# Designing a nanobody against an Anaerolineales response regulator

The target was a DNA-binding response regulator from an Anaerolineales bacterium, possibly just one domain of the protein.

Target sequence: MISNIRLLFYGDSIFLAGLKAALATAVPHHHPFITKSLPADSPNALDHIRAYHPQAIIFDLTAPNLPIFAIPLLREQPDLLLIGLDPCRDDLLVLSGQSSQAVHINDLITILSHQETAV

The site comprised a helical stretch from Ile14 to Thr25, the preceding Asp12 and Ser13, the strand residue Asp60, and loops at Thr62 to Pro64 and Asp86 to Asp90.

Starting nanobody: QVQLVESGGGLVQAGGSLRLSCAVSGRIIDPYALGWFRQAPGKEREFVATIIPSLGKTLYADSVKGRFTISRDTAKNMVFLQMNSLKIEDTALYYCAVEARNTYYSSPYNPSVIYWGQGTQVTVSS

Predicted structure:
Amino acid sequence: MISNIRLLFYGDSIFLAGLKAALATAVPHHHPFITKSLPADSPNALDHIRAYHPQAIIFDLTAPNLPIFAIPLLREQPDLLLIGLDPCRDDLLVLSGQSSQAVHINDLITILSHQETAV
Amino acid sequence: QVQLVESGGGLVQAGGSLRLSCAVSGRIIDPYALGWFRQAPGKEREFVATIIPSLGKTLYADSVKGRFTISRDTAKNMVFLQMNSLKIEDTALYYCAVEARNTYYSSPYNPSVIYWGQGTQVTVSS
């Protein structure tokens, strides 16, 4: 069964309003994105997000009201994507949850050892 | 001080046209987005159109696509909204808005600020 992708636009950015409008028309022939907006000063933001069950939350990296609920929410919903957009750089930041069991220092060393540094 | 002053609103018959203007004064050098919003009585403010200079793109709400055109005169610091084929449901207070970094901070990590005009009334009659 094909389900719609639920997107939540968080914040009051002009850039996000334009992007939401553009995305609403980007997939006209298939199951479209379902979109909702949530203002940055919305009370009970977490409750609204949990009731909506988004696959992604999209926000403006330059906005003064970044989603402070990001870490708690990613711990609850590891498949959720938090997508931050920078309107002046045409780039984005994707945050997702990845957790593992770490009961020994060697587990942390293993995680850090997969970080290769170019010199 | 940054100031946005809208003009060009008024009363117009359905099917008619209006051109809204927004004069932007003050120290905004490189705005991230410039746009128009509207608010009808008893409704929430809604997005109408935007220009995103870094992408060279204009974006529109579905309800106005094909009828409204946003444009900009960078040299004169003006933003325009050409509204054609006006409908009764286009009746609203129209706001100009500009999103930019505060010009008194030079850090690339400064948050953006949205500046709003006072609005200009557009009334469409049958």

Numbering runs sequentially along each chain, without an antibody scheme. All structures were modeled, so every effect on binding is a prediction, not a measurement. Each design was built from and compared with the best one so far, called the reference. Substitutions are always in the nanobody.

## The three CDR loops

The first design combined Tyr32Lys in CDR1 with Leu59Ile in CDR2. The starting nanobody had no reliable docking position, so neither original residue had known partners. The predicted effect was neutral. The variant was equally hard to place, and the starting sequence remained the reference.

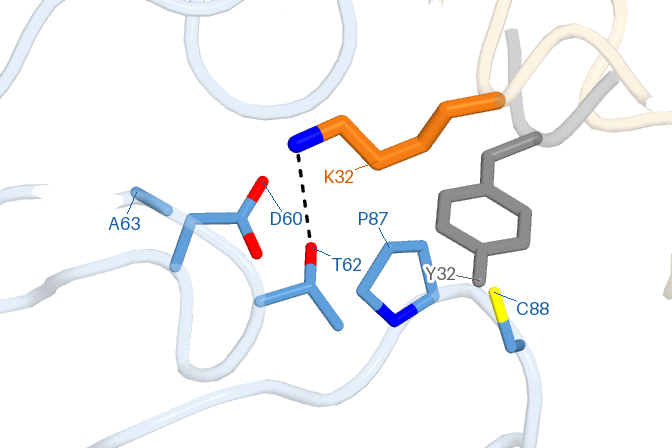
Tyr32Lys near target Asp60, Thr62 and Pro87, with the old side chain gray, the new one orange and target residues blue. The close-ups each come from a single predicted structure, whose polar contacts are dashed; only those that persist from model to model count as bonds in the text.

Next came Leu55Phe in CDR2 and Glu99Gln in CDR3, again at positions without assignable contacts. The predicted effect was strongly positive, and this became the reference.

A defined complex now appeared. Gln99 hydrogen-bonded to the target's Ser13 and Asp60 and to the backbone of Ile14 and Phe15, while packing against Ile14. Phe55 only grazed Arg89 and Asp90. Neither substitution was tested alone, but the chemistry points toward Gln99: its neutral amide can both donate and accept hydrogen bonds, whereas glutamate would bring a negative charge up to Asp60.

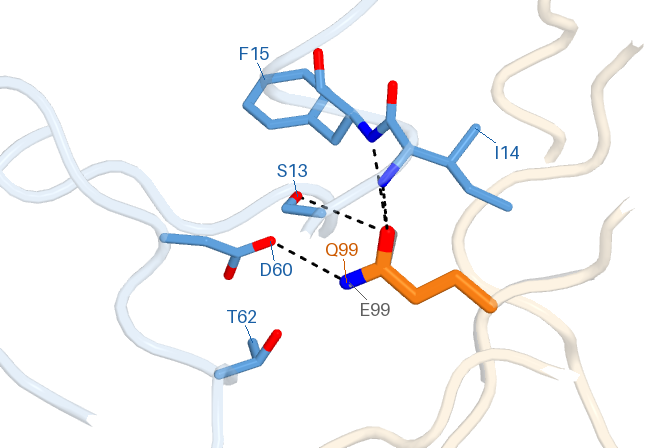
Glu99Gln with target Ser13, Ile14, Phe15 and Asp60.

Val98Pro and Pro111Asn both altered CDR3, where Val98 brushed the target's Ile14 and Pro111 rested on its Pro64. The pair had a strongly negative predicted effect. No dependable binding arrangement remained. Proline removes a backbone NH and restricts local geometry, so at 98 it may have displaced the neighboring Gln99, though Asn111 could also have contributed.

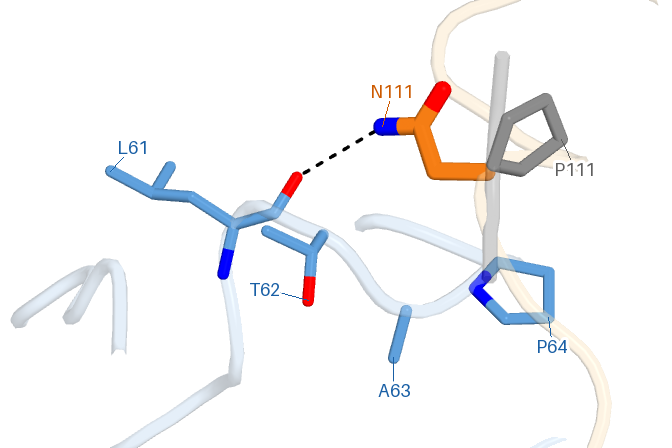
Pro111Asn beside target Thr62, Ala63 and Pro64.

Phe55Lys was paired with Ala97Leu. Phe55 lay lightly against target Arg89 and Asp90, and Ala97, at the base of CDR3, packed on Ile14. Here the predicted effect was negative, and the complex became uncertain. Lysine could in principle pair with Asp90, so crowding by leucine in a space sized for alanine is a plausible, unproven explanation.

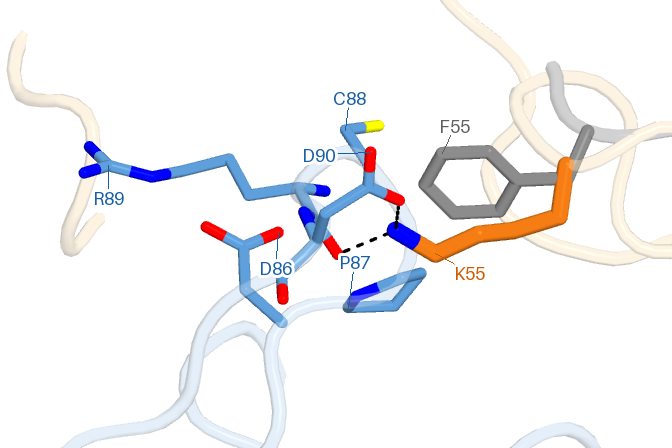
Phe55Lys by the target loop from Asp86 to Asp90.

Gly35Phe and Val98Leu enlarged a CDR1 residue with no consistent target contact and a CDR3 residue that skimmed the target's Ile14. The effect on predicted binding was strongly negative, with no credible placement left. Position 35 usually lies within a tightly packed part of a nanobody, where an aromatic ring may not have fitted.

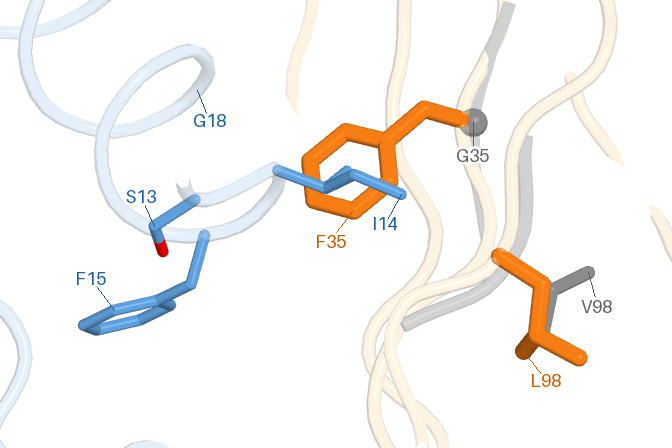
Gly35Phe and Val98Leu laid onto the earlier design's pose, near target Ser13, Ile14, Phe15 and Gly18.

## Contacts along the helix and the Thr62 loop

Ser112Ala and Ile114Val trimmed CDR3. Ser112 packed on the target's Thr62 and hydrogen-bonded to both its side chain and backbone, while Ile114 covered Asp12, Ser13 and Ile14. The predicted effect came out negative.

Ala112 kept only the backbone-to-backbone bond with Thr62, and Val114 reached only Ile14. Gln99 gained packing on Ser13, but that apparently did not make up for the missing hydroxyl and smaller contact surface.

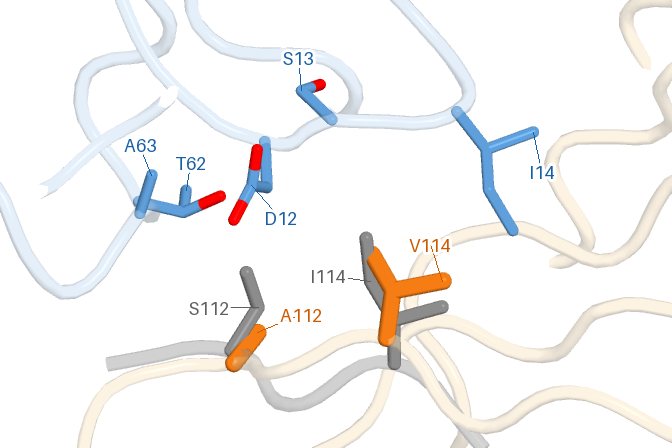
Ser112Ala and Ile114Val with target Asp12, Ser13, Ile14 and Thr62.

In CDR2, Phe55Ile accompanied Leu59Thr. Phe55 had its marginal contact with target Arg89 and Asp90, and Leu59 lay on the helix at Gly18 and Ala22. Together they had a negative predicted effect. Ile55 just reached Asp90, while Thr59 kept the helix packing and added a hydrogen bond to the Gly18 backbone. These contacts do not readily explain the decline.

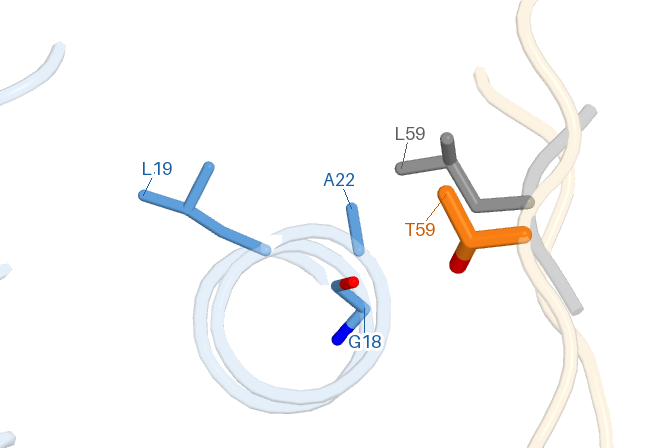
Leu59Thr facing target Gly18, Leu19 and Ala22.

Tyr32Ser and Gly35Pro changed CDR1. Tyr32 bridged the target's Thr62, Pro87 and Cys88, whereas Gly35 had no regular partner. The predicted effect was negative.

Ser32 retained only Pro87. Pro35 and the nanobody's Trp116 now packed on Ile14, and Ala33 on Phe15, but Ala97 lost Ile14 and Ile114 lost Asp12 and Ser13. Serine was probably too short to bridge the loops, and proline may have shifted the packing around Ile14.

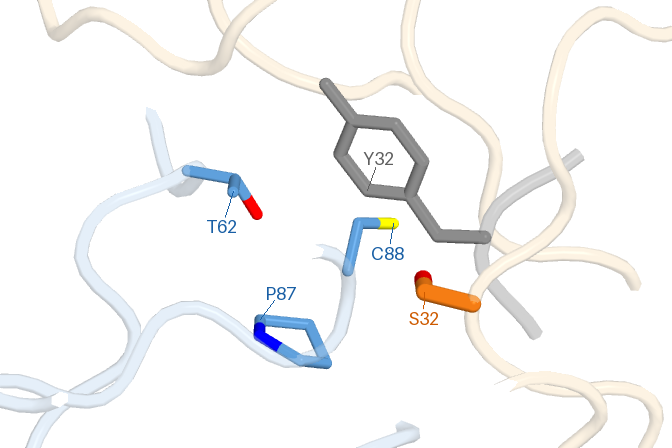
Tyr32Ser with target Thr62, Pro87 and Cys88.

Pro111Gly and Ile114Leu replaced the CDR3 residues resting on target Pro64 and on Asp12 through Ile14, respectively. The predicted effect was negligible, so the reference stayed. Gly111 grazed Thr62, Leu114 held Asp12 and Ile14, and Gln99 gained a hydrogen bond to Thr62. The Pro64 contact therefore seemed dispensable here, with leucine a reasonable stand-in for isoleucine.

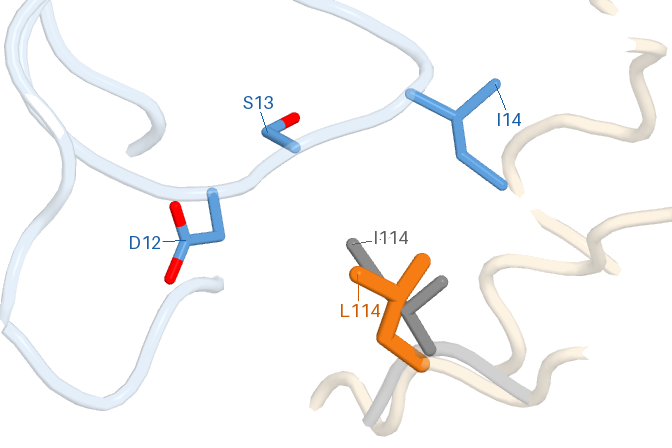
Ile114Leu against target Asp12, Ser13 and Ile14.

## CDR2 and the Asp86 to Asp90 loop

Phe55Glu with Pro111Ser put polar side chains in place of the light contact with target Arg89 and Asp90 and the packing on Pro64. Once more the predicted effect was neutral, and neither was kept. Glu55 found no stable partner, Ser111 brushed Thr62, and the nanobody's Ser54 lost its hydrogen bond to the Pro87 backbone. This suggested that Phe55 had been contributing little.

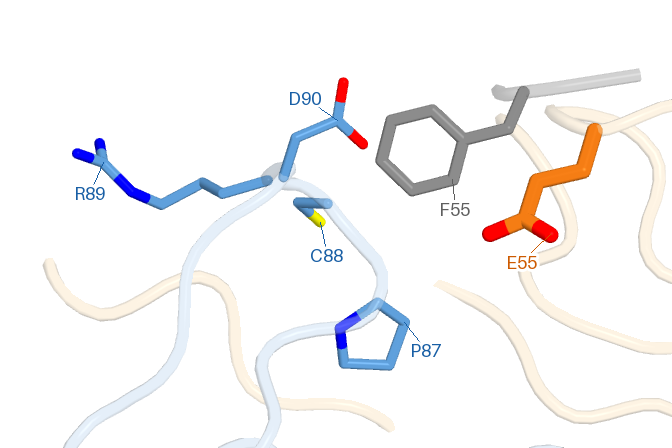
Phe55Glu near target Pro87, Cys88, Arg89 and Asp90.

Ile52Trp and Phe55Arg were then tried together. Ile52 packed only on the target's Phe15, and Phe55 still sat at the edge of Arg89 and Asp90. The predicted effect was positive, and both passed into a new reference.

Trp52 spread across Phe15, Gly18 and Leu19. Glycine leaves a helix face open, which can suit a broad, flat ring. Arg55 formed a salt bridge with Asp90 and hydrogen bonds to the backbone of Asp86, Pro87 and Arg89. Its guanidinium group can donate in several directions, a good match for a loop offering carbonyls and an acid. Either substitution, or both, could account for the gain.

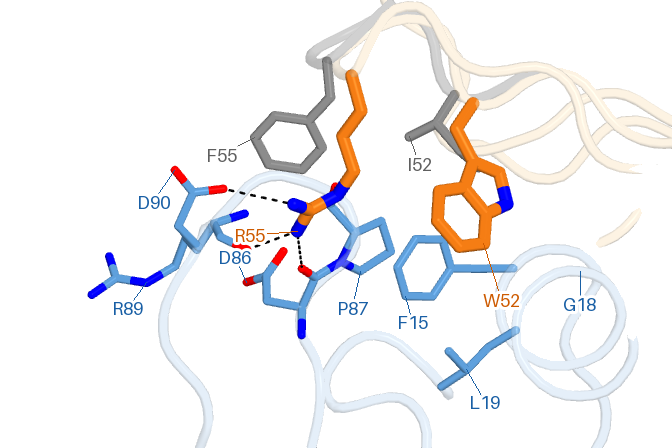
Phe55Arg and Ile52Trp with target Phe15, Gly18, Leu19, Asp86, Pro87, Arg89 and Asp90.

## CDR1 between the target loops

Tyr32Gln came with Thr50Pro. Tyr32 spanned target Thr62, Pro87 and Cys88, and Thr50 in CDR2 lightly met Ile14 and Gly18. A strongly negative predicted effect followed, and the nanobody could no longer be placed reliably. Proline may have distorted the strand leading to Trp52, and glutamine offered less nonpolar surface than tyrosine.

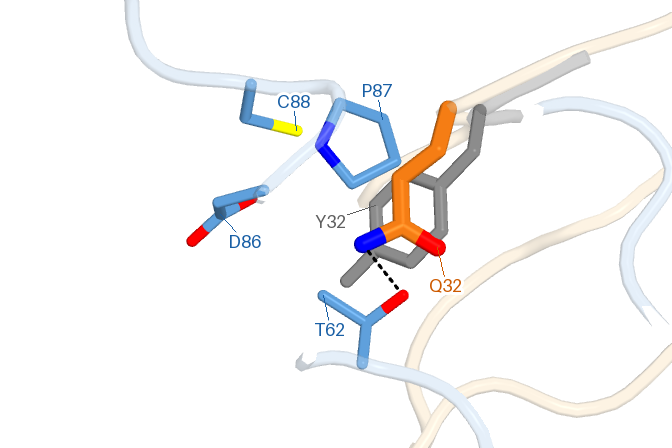
Tyr32Gln near target Thr62, Asp86, Pro87 and Cys88.

Tyr32Asp and Leu34Met replaced the same bridging tyrosine and a CDR1 leucine in faint contact with the target's Ile14. Their predicted effect was negative. Met34 behaved much like leucine, but Asp32 kept only Pro87, as serine had. A short, charged side chain probably suited this fairly nonpolar patch poorly.

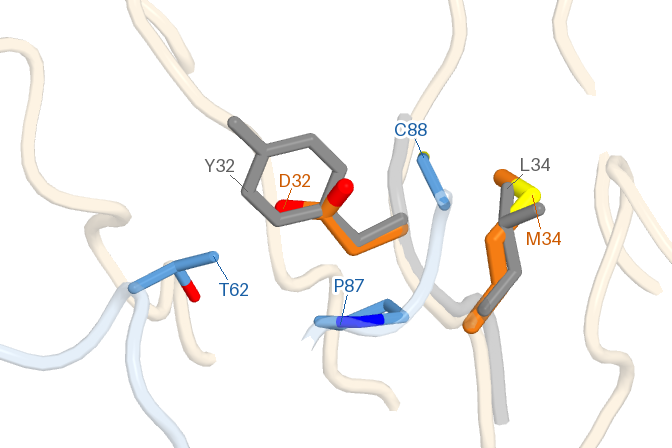
Tyr32Asp and Leu34Met, with target Thr62, Pro87 and Cys88.

Tyr32Leu was combined with Ser54Arg. Tyr32 covered target Thr62, Pro87 and Cys88, and Ser54 in CDR2 hydrogen-bonded to the Pro87 backbone. For this pair the predicted effect was positive, making it the reference.

Leu32 packed on Thr62 and Pro87, while Arg54 gave up the hydrogen bond and took over Cys88. Unlike serine or aspartate, leucine still bridged both loops, which suggests that nonpolar reach mattered more than an aromatic ring. Its contribution could not be separated from that of Arg54.

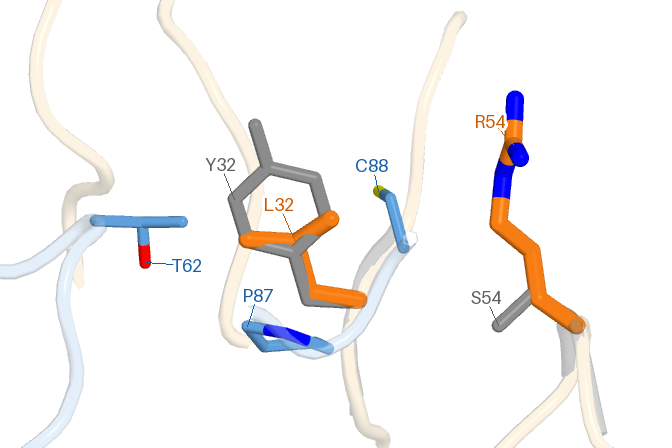
Tyr32Leu and Ser54Arg with target Thr62, Pro87 and Cys88.

## Around Ile14 and the helix face

Gly35Ser and Val98Met changed residues that each just reached the target's Ile14 in this reference. The predicted effect was negative. Both replacements kept that faint contact, but the nanobody's Ala97 lost its packing on Ile14. As with earlier changes at these positions, extra atoms may have disturbed a close fit.

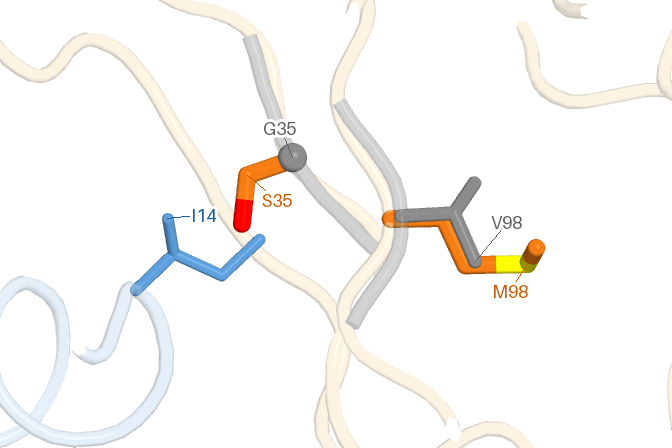
Gly35Ser and Val98Met around target Ile14.

Ala33Phe and Ile114His introduced rings where Ala33 packed on target Ile14 and Phe15, and Ile114 on Asp12 through Ile14. The predicted effect proved strongly negative.

Phe33 additionally reached Pro87, and His114 lost Asp12 but hydrogen-bonded to the Ile14 backbone. Leu32 slid from Thr62 and Pro87 to Cys88, Trp52 lost Gly18, and the nanobody's Arg101 and Tyr109 picked up Cys88 and Arg89. The added bulk seems to have pushed established contacts out of place, at a cost the new ones did not repay.

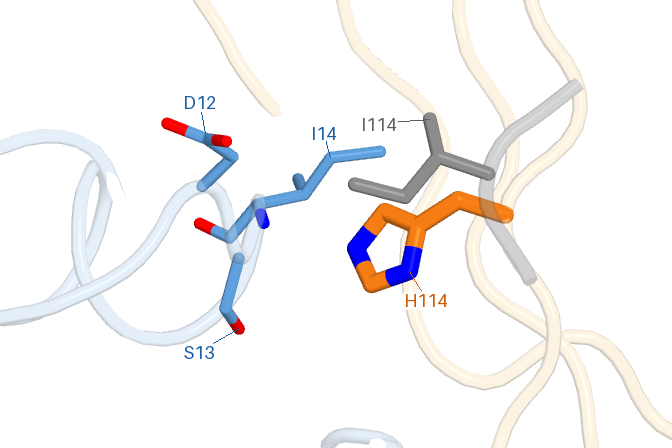
Ile114His with target Asp12, Ser13 and Ile14.

Leu59Arg and Pro111Ala replaced the residues packing on the target's Gly18 and Pro64, respectively. The predicted effect was strongly negative, leaving no trustworthy complex. Designs with glycine or serine at 111 had held their ground, so the likelier cause was a long, charged arginine against a nonpolar helix face, although it was not tested alone.

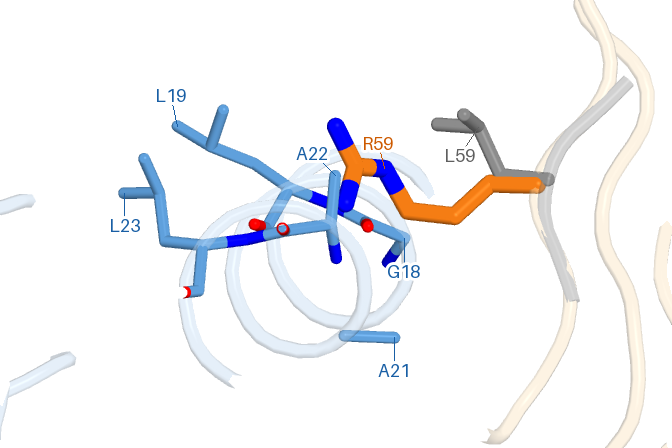
Leu59Arg laid onto the earlier design's pose, near target Gly18, Leu19, Ala21 and Ala22.

## What the target asks of a binder

The best design carried Tyr32Leu, Ile52Trp, Ser54Arg, Leu55Arg and Glu99Gln. Its predicted binding was far better than that of the start, with moderate confidence in the modeled interface.

Final nanobody: QVQLVESGGGLVQAGGSLRLSCAVSGRIIDPLALGWFRQAPGKEREFVATIWPRRGKTLYADSVKGRFTISRDTAKNMVFLQMNSLKIEDTALYYCAVQARNTYYSSPYNPSVIYWGQGTQVTVSS

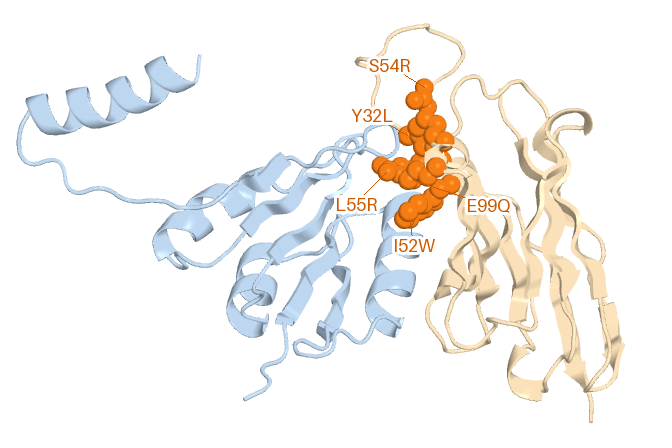
The final complex, with the target pale blue, the nanobody pale orange and side chains that differ from the start as orange spheres.

The predictions favored nonpolar cover for the target helix: Trp52 over Phe15, Gly18 and Leu19, Leu59 on Gly18, and the unchanged framework residues Phe37 and Phe47 around Ala17. The target's Ile14 sat among small Ala33 and Ala97 and aliphatic Ile114, with Gly35 and Val98 nearby.

At the start of the helix, the models favored a neutral amide, Gln99, bonding to Ser13, Asp60 and the backbone. The target's Thr62 suited the hydroxyl of Ser112, and the span from Thr62 to Pro87 suited a hydrophobic residue such as Leu32. Arg54 covered Cys88, while Arg55 paired with Asp90 and the nearby backbone. Position 111 appeared more forgiving.

Since all substitutions came in pairs, the things to avoid are also inferences. The predictions disfavored extra bulk at 33, 35, 97 and 98, proline at 35, 50 or 98, short polar residues at 32, arginine at 59, and trimming the side chains at 112 and 114.